The surface that the binder covers on 3-isopropylmalate dehydratase from Bacteroidota is largely helical, bordered by loops and a short piece of strand, and mixes aromatic side chains with polar ones. The target chain shown may be only one domain of the enzyme. The binder is a nanobody of 118 residues. None of its variants has been made or tested, and structures and outcomes alike are computed.

Target sequence: MYVRDLNGQQIEVTNLDQAIKQTGLFKEYSHKDESFSEFDKKQKAYWADMYEKLVALKERLSPH

Starting nanobody: QVQLVESGGGLVQAGGSLRLSCAASGSTSSLFLVGWYRQAPGKERELVAAIYIYFGRTYYADSVKGRFTISRDNAKNTVYLQMNSLKPEDTAVYYCAADDLDDNGEYWGQGTQVTVSS

In silico complex, binder last:
């Protein structure tokens, strides 16, 4: 299955639960070295968007 | 604990190519992001390229887009940086770095020298 990312690219998702778990961690990750703060800010925004889309997809596909 | 070993650096003429390797060993199962950094004399270290292990998402600095390609071989725990159309301004020590989710560890290799002559 595919999800469109923040940059408009189609991303293949082969394991939805694994993707949700990983993106949930990535959106909160920060490097200890402050020289990464700009990089971390951009990656967190990207992964937070992906996480929300994946959770929404799982909600739509799952029976209660 | 993780050890990273870079290889593939050397002397090359402008317009040439090199492939750097970053081999990871130790407790590598929770590594999620691997990047290549470079530092030229008198300059700050800069992120050149990075790859997320599961998603395959890549990042490139503007100065190397279209010339450098980062890739991974998960079976060998190795990340590669293919450097094409090399320029003298690419001359630097190149470092591999990896980020670990389990302990928020940041691991660095020893660096490999790349020298591009005109």
């Amino acid at each position: 299955m595919y999800v469109r990312d923040l940059n408009g690219q189609q991303i293949e998702v082969t394991n939805l639960d694994q993707a949700i778990k990983q993106t949930g961690l990535f959106k909160e990750y920060s490097h200890k070295d402050e020289s990464f703060s700009e990089f971390d800010k951009k990656q967190k925004a990207y992964w937070a968007d992906m996480y929300e889309k994946l959770v929404a997809l799982k909600e739509r596909l799952s029976p209660h | 604990q993780v050890q990273l070993v870079e290889s593939g650096g050397g002397l090359v003429q402008a317009g040439g190519s090199l492939r750097l390797s970053c081999a990871a060993s130790g407790s590598t199962s929770s590594l999620f992001l691997v990047g290549w950094y470079r530092q030229a004399p008198g300059k700050e270290r800069e992120l050149v390229a990075a790859i997320y292990i599961y998603f395959g998402r890549t990042y490139y600095a503007d100065s190397v887009k279209g010339r450098f390609t980062i890739s991974r071989d998960n079976a060998k725990n190795t990340v590669y940086l293919q450097m094409n159309s090399l320029k003298p301004e690419d001359t630097a020590v190149y470092y591999c770095a990896a980020d670990d989710l389990d302990d928020n560890g940041e691991y660095w290799g020893q660096g490999t020298q790349v020298t591009v002559s005109s």

Numbering runs sequentially along each chain and follows no antibody scheme. Mutations are always in the binder, and each variant is built on the running best and compared with it. At first this is the starting nanobody, which cannot be placed on the target with confidence.

Relative to the running best, Y54L/N104Y is predicted to leave complex formation about the same. An aromatic ring gives way to leucine in CDR2, and another replaces a small amide in CDR3. Neither design has a reliable binding geometry, so there are no contacts to compare, and the starting sequence stays.

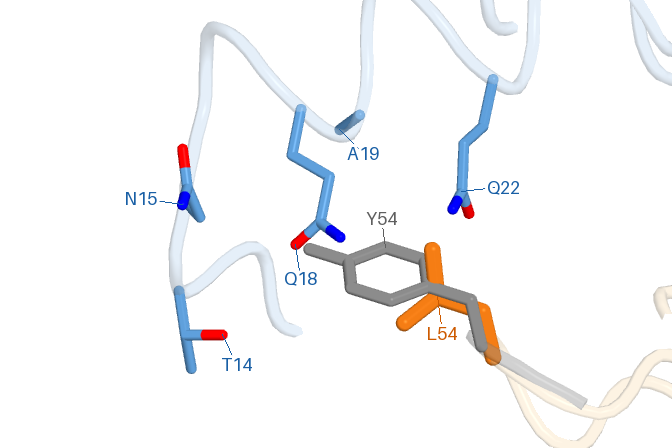
Y54L near target residues Gln18, Ala19 and Gln22, with the old side chain in gray, the new one in orange and the target's residues in blue. Dashes in these pictures mark polar contacts in a single prediction; some don't hold up in repeat predictions, and the text doesn't count them.

The Y54L/F55L variant shows reduced predicted binding. Neighbouring CDR2 rings both become leucine, which remains hydrophobic but offers no flat face for packing. The placement is still too uncertain to explain the loss, and the pair is dropped.

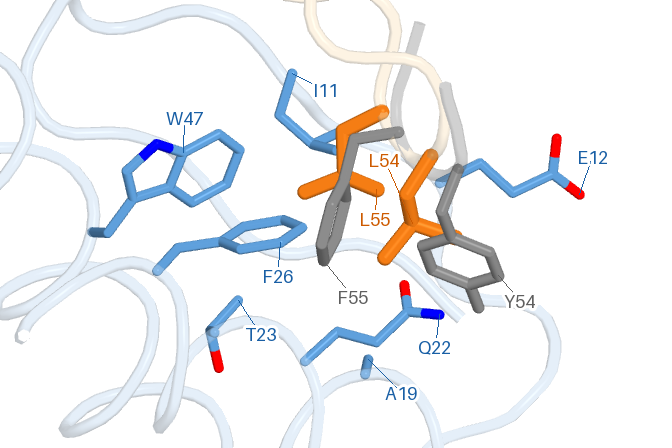
Y54L and F55L with target residues Ala19, Gln22, Thr23, Phe26 and Trp47.

With Y52D/G105E in place, the binder is expected to hold the target more loosely. The mutations put negative charge into CDR2 and CDR3 at the expense of a ring and a flexible glycine. No dependable contacts show which matters, and neither is kept.

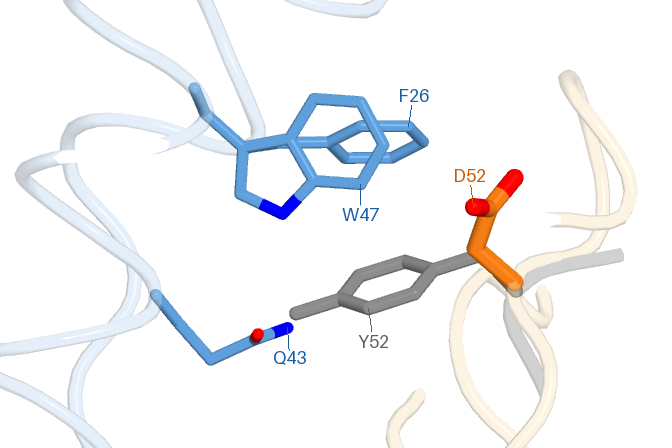
Y52D with target residues Phe26, Gln43 and Trp47.

In a word, the prediction for Y54F/G105D is neutral. Removing a hydroxyl from CDR2 and adding a carboxylate to CDR3 leaves the complex as ill defined as before. The starting nanobody remains the running best.

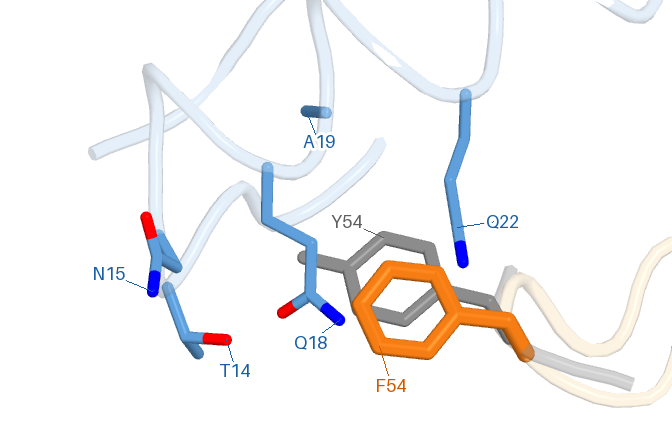
Y54F with target residues Asn15, Gln18, Ala19 and Gln22.

Compared with the running best, R57H/D103T is predicted to favor complex formation. The binder now takes up a well-defined position, in which its His57, in CDR2, hydrogen-bonds to target Gln43 and lies against target Tyr46 and Trp47. An imidazole plausibly suits this spot because it is both a flat ring and a hydrogen-bonding group. Thr103 in CDR3 makes no lasting contact, although the paired change cannot exclude a contribution from it. Both mutations are carried forward.

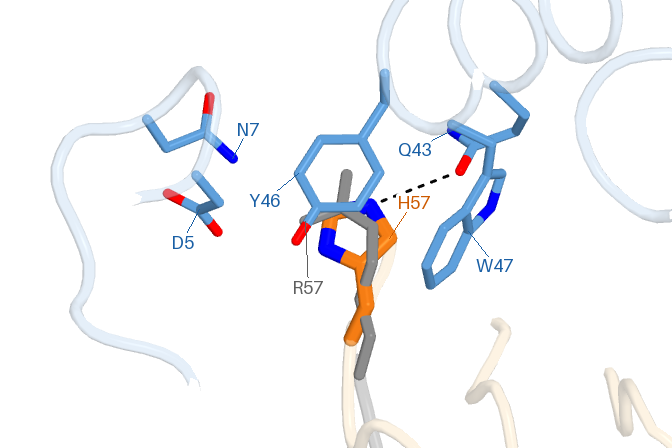
R57H with target residues Gln43, Tyr46 and Trp47.

The Y54T variant shows improved predicted binding. Binder Tyr54 only grazes target Gln22, and the threonine brushes both Gln22 and Phe26. Such light contacts explain little, though the large ring may be poorly accommodated in this version of CDR2. Thr54 joins the running best.

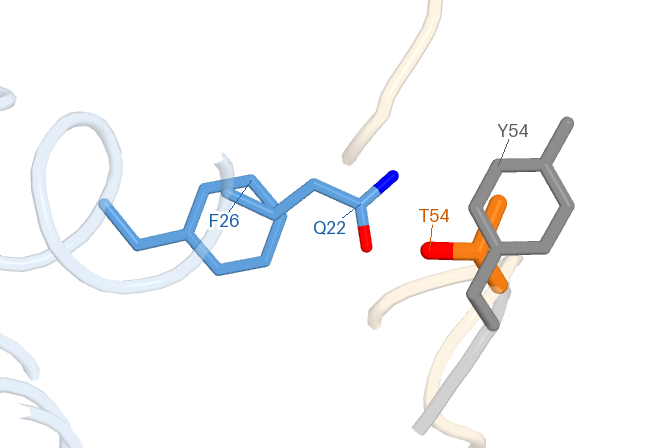
Y54T with target residues Gln22 and Phe26.

With T28I/H57R in place, the binder is expected to hold the target far more loosely. Position 28 in CDR1 has no persistent contact in either form. Arg57 reaches the same target residues as His57, bonding to Gln43 and resting on Tyr46 and Trp47, so the contacts do not account for the loss. Histidine is on the favored side of both exchanges with arginine, but each involves a second mutation. The variant is discarded.

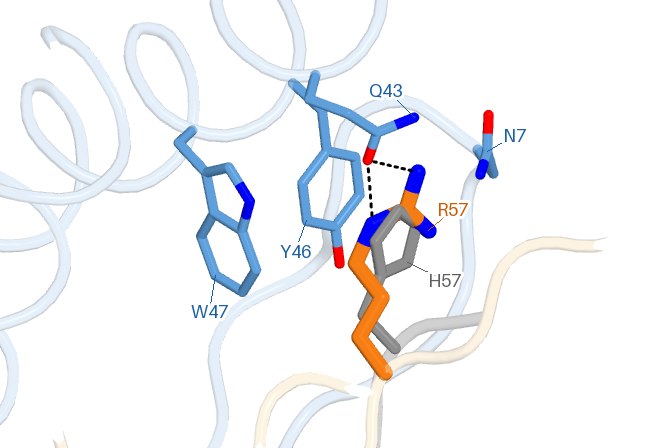
H57R with target residues Asn7, Gln43, Tyr46 and Trp47.

Put briefly, the prediction for F32M/Y52K is far worse. In the running best, Phe32 of CDR1 sits against target Phe26 and Tyr29, while Tyr52 of CDR2 meets target Phe26, Gln43 and Trp47 and hydrogen-bonds to the last. With flexible chains, one of them charged, replacing these rings, the binder no longer docks reliably. Disruption of an aromatic cluster is the likely cause, and both rings are retained.

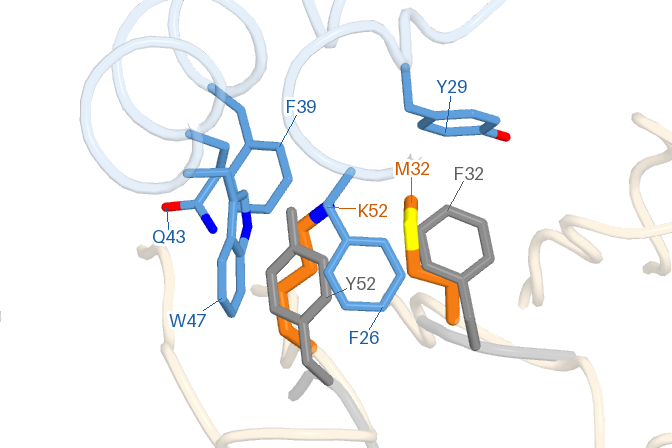
F32M and Y52K with target residues Phe26, Tyr29, Gln43 and Trp47.

Relative to the running best, Y52S is predicted to disfavor complex formation strongly. This single mutation is enough to erase the defined binding geometry. Serine keeps a hydroxyl, but it is presumably too short to fill the space that tyrosine occupies among target Phe26, Gln43 and Trp47. The binder keeps Tyr52.

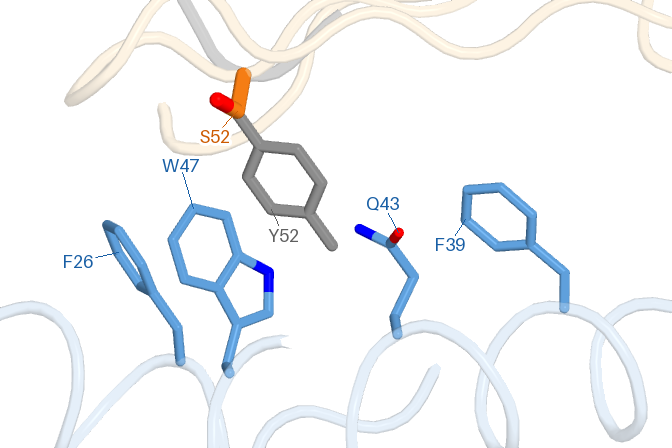
Y52S with target residues Phe26, Phe39, Gln43 and Trp47.

The L101W/N104M variant shows reduced predicted binding. In CDR3, Leu101 rests on target Leu25, and tryptophan extends that contact to Phe26. Methionine at 104 lies against target Tyr29, as asparagine does. The contacts give no clear reason for the decline, but they show that touching more of the target need not improve a design. Neither mutation is kept.

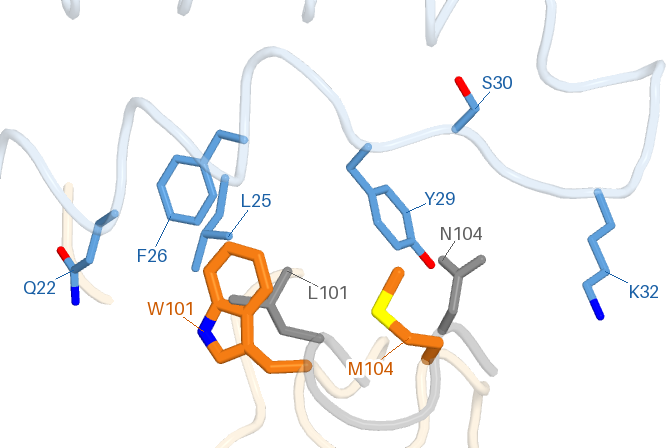
L101W and N104M with target residues Leu25, Phe26 and Tyr29.

With T54L/D99G in place, the binder is expected to hold the target more loosely. Leu54 only skims target Gln22 and lacks threonine's light touch on Phe26. In CDR3, Asp99 packs against target Tyr29 and His31 and hydrogen-bonds to His31, whereas glycine scarcely reaches Tyr29. New contacts appear elsewhere: binder Tyr52 bonds to target Gln43, the backbone of binder Gly105 bonds to target Tyr29, and binder Glu106 meets target His31. They apparently fail to compensate, and the running best stands.

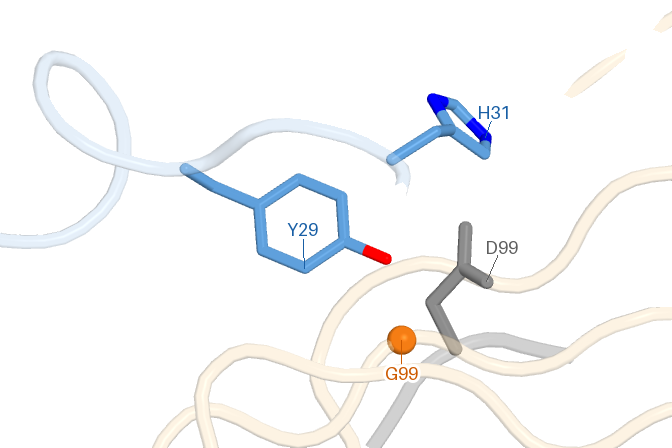
D99G with target residues Tyr29 and His31.

In short, the prediction for L33I/D100E is far worse. Leu33 in CDR1 packs against target Phe39, while isoleucine contacts target Tyr29 instead. In CDR3, the faint contact of Asp100 with that tyrosine disappears with glutamate. Both changes preserve chemical class, which suggests that branching or length matters, though their effects cannot be separated. Both are rejected.

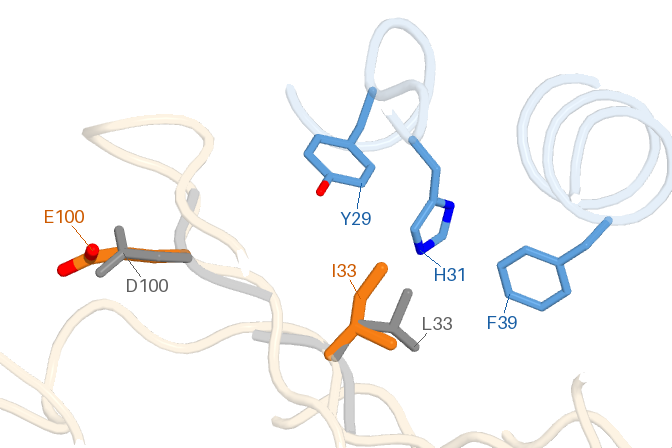
L33I and D100E with target residues Tyr29, His31 and Phe39.

Compared with the running best, F55L/N104R is predicted to favor complex formation. Leu55 keeps phenylalanine's contacts with target Gln22, Phe26 and Trp47 but gives up Ala19 and Thr23. Arg104 stays on target Tyr29, reaches Lys32 and hydrogen-bonds to the backbone of Ser30. A long side chain tipped with hydrogen-bond donors may suit this target loop in a way that methionine cannot, but neither mutation is examined alone. Both enter the running best.

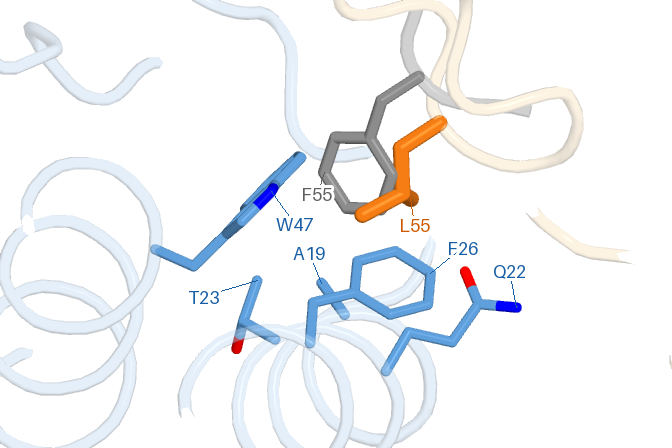
F55L with target residues Ala19, Gln22, Thr23, Phe26 and Trp47.

The Y52R variant shows greatly reduced predicted binding. Tyrosine's packing against target Phe26, Gln43 and Trp47, and its hydrogen bond to Trp47, give way to a complex with no settled geometry. Arginine is large and has a planar end, so size alone seems insufficient, and the site probably prefers an uncharged aromatic ring. The mutation is dropped.

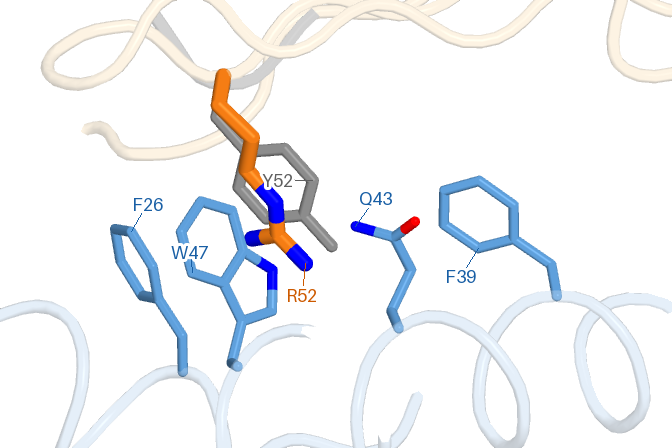
Y52R with target residues Phe26, Phe39, Gln43 and Trp47.

With D99G/E106T in place, the binder is expected to hold the target far more loosely. Glycine again removes the hydrogen bond to target His31, while position 106 in CDR3 stays marginal, brushing target Tyr29 and His31 instead of His31 and Phe36. The wider interface also shifts. Binder Arg45 gains a salt bridge to target Asp33, and binder Tyr52 and Arg104 bond to target Gln43 and the Glu28 backbone, respectively. Meanwhile binder Thr54 loses a hydrogen bond to target Gln22, and binder Leu55 and Leu101 lose their respective packing against target Gln22 and Tyr29. Both variants lacking Asp99 fare poorly, which suggests, without isolating it, that its bond matters. The running best is unchanged.

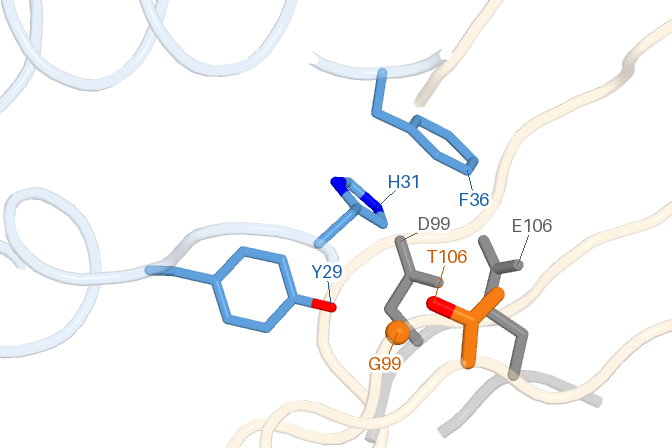
D99G and E106T with target residues Tyr29, His31 and Phe36.

Summed up, the prediction for F32S is far worse. Binder Phe32 spans target Phe26 and Tyr29, and with serine there the nanobody has no dependable placement. A small polar group probably cannot cover these aromatic surfaces. The effect belongs to position 32 alone, and phenylalanine stays.

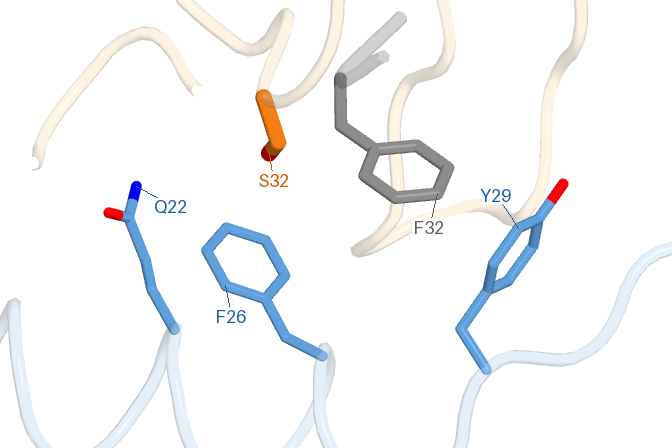
F32S with target residues Gln22, Phe26 and Tyr29.

Relative to the running best, I53L/T54Y is predicted to favor complex formation strongly. Position 53 in CDR2 makes no stable target contact before or after. Where Thr54 hydrogen-bonds to target Gln22, Tyr54 lies along the target helix against Gln18, Ala19, Gln22 and Phe26 and bonds to the backbone of Ala19. Binder Leu55 leaves target Gln22 and Phe26 for Ile11, and binder Tyr52 loses its hydrogen bond to target Trp47.

Position 54 thus regains the residue whose removal is favorable in an earlier background. It is now flanked by leucines instead of isoleucine and phenylalanine, which may let the ring settle onto the helix, although the share due to Leu53 is unknown. Both mutations are carried forward.

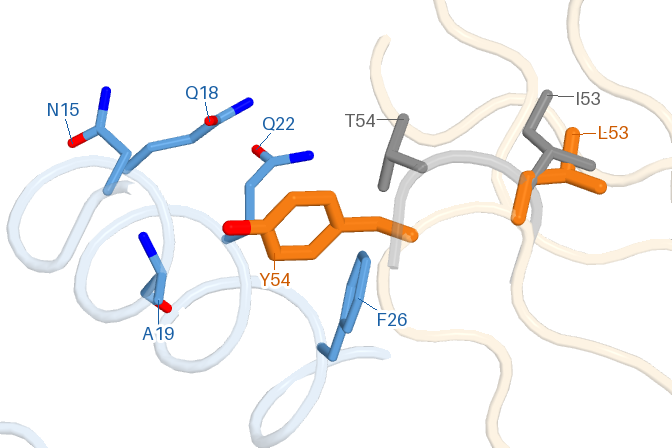
I53L and T54Y with target residues Gln18, Ala19, Gln22 and Phe26.

The H57G variant shows greatly reduced predicted binding. Glycine has no side chain to bond to target Gln43 or cover Tyr46 and Trp47, and it may also loosen CDR2. The binder's position becomes uncertain, consistent with His57 acting as an anchor, and histidine is retained.

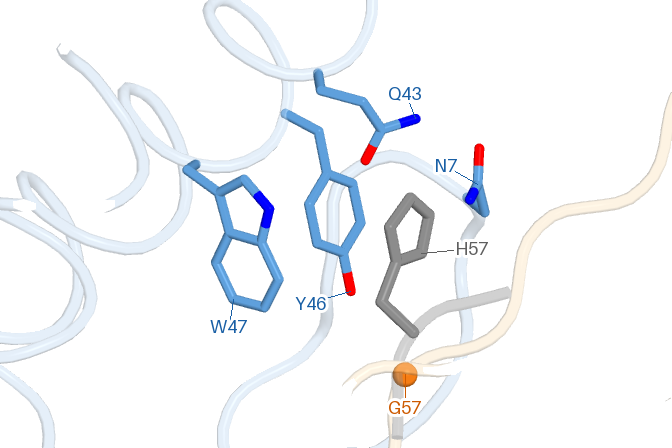
H57G with target residues Asn7, Gln43, Tyr46 and Trp47.

The best design overall differs from the start by I53L/F55L/R57H/D103T/N104R. It is predicted to bind far better than the starting nanobody, through a confidently modelled interface.

Final nanobody: QVQLVESGGGLVQAGGSLRLSCAASGSTSSLFLVGWYRQAPGKERELVAAIYLYLGHTYYADSVKGRFTISRDNAKNTVYLQMNSLKPEDTAVYYCAADDLDTRGEYWGQGTQVTVSS

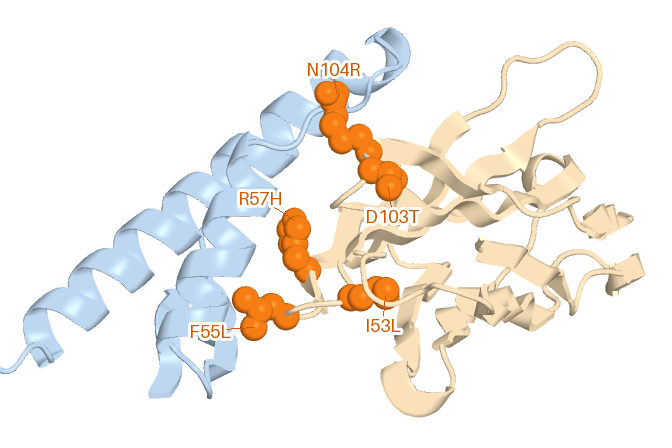
The whole final complex, with the target in pale blue, the binder in pale orange and the side chains that differ from the start as orange spheres.

Against this target, the predictions favor a binder that meets the aromatic helical surface with rings of its own: Phe32 against target Phe26 and Tyr29, Tyr52 among target Phe26, Gln43 and Trp47, and His57 on target Tyr46 and Trp47 with a hydrogen bond to Gln43. Single mutations support each of these positions. Binder Tyr54 is favored along the target helix around Ala19 when accompanied by Leu53 and Leu55, so the choice there appears to depend on its neighbours.

Around this core, the evidence comes from paired changes. It favors leucine at binder position 33 on target Phe39, leucine at 101 on target Leu25 and Tyr29, an acceptor such as aspartate at 99 for target His31, and a long donor such as arginine at 104 for the backbone of target Ser30. In the final model, binder Leu47, Ala50 and Tyr59 also surround target Phe39, and framework Tyr37 meets target Phe36, though no variant probes them. The predictions disfavor small or charged replacements for Tyr52, serine at 32, and glycine at 57 and probably at 99. They also caution against assuming that extra bulk helps or that a conservative substitution is harmless.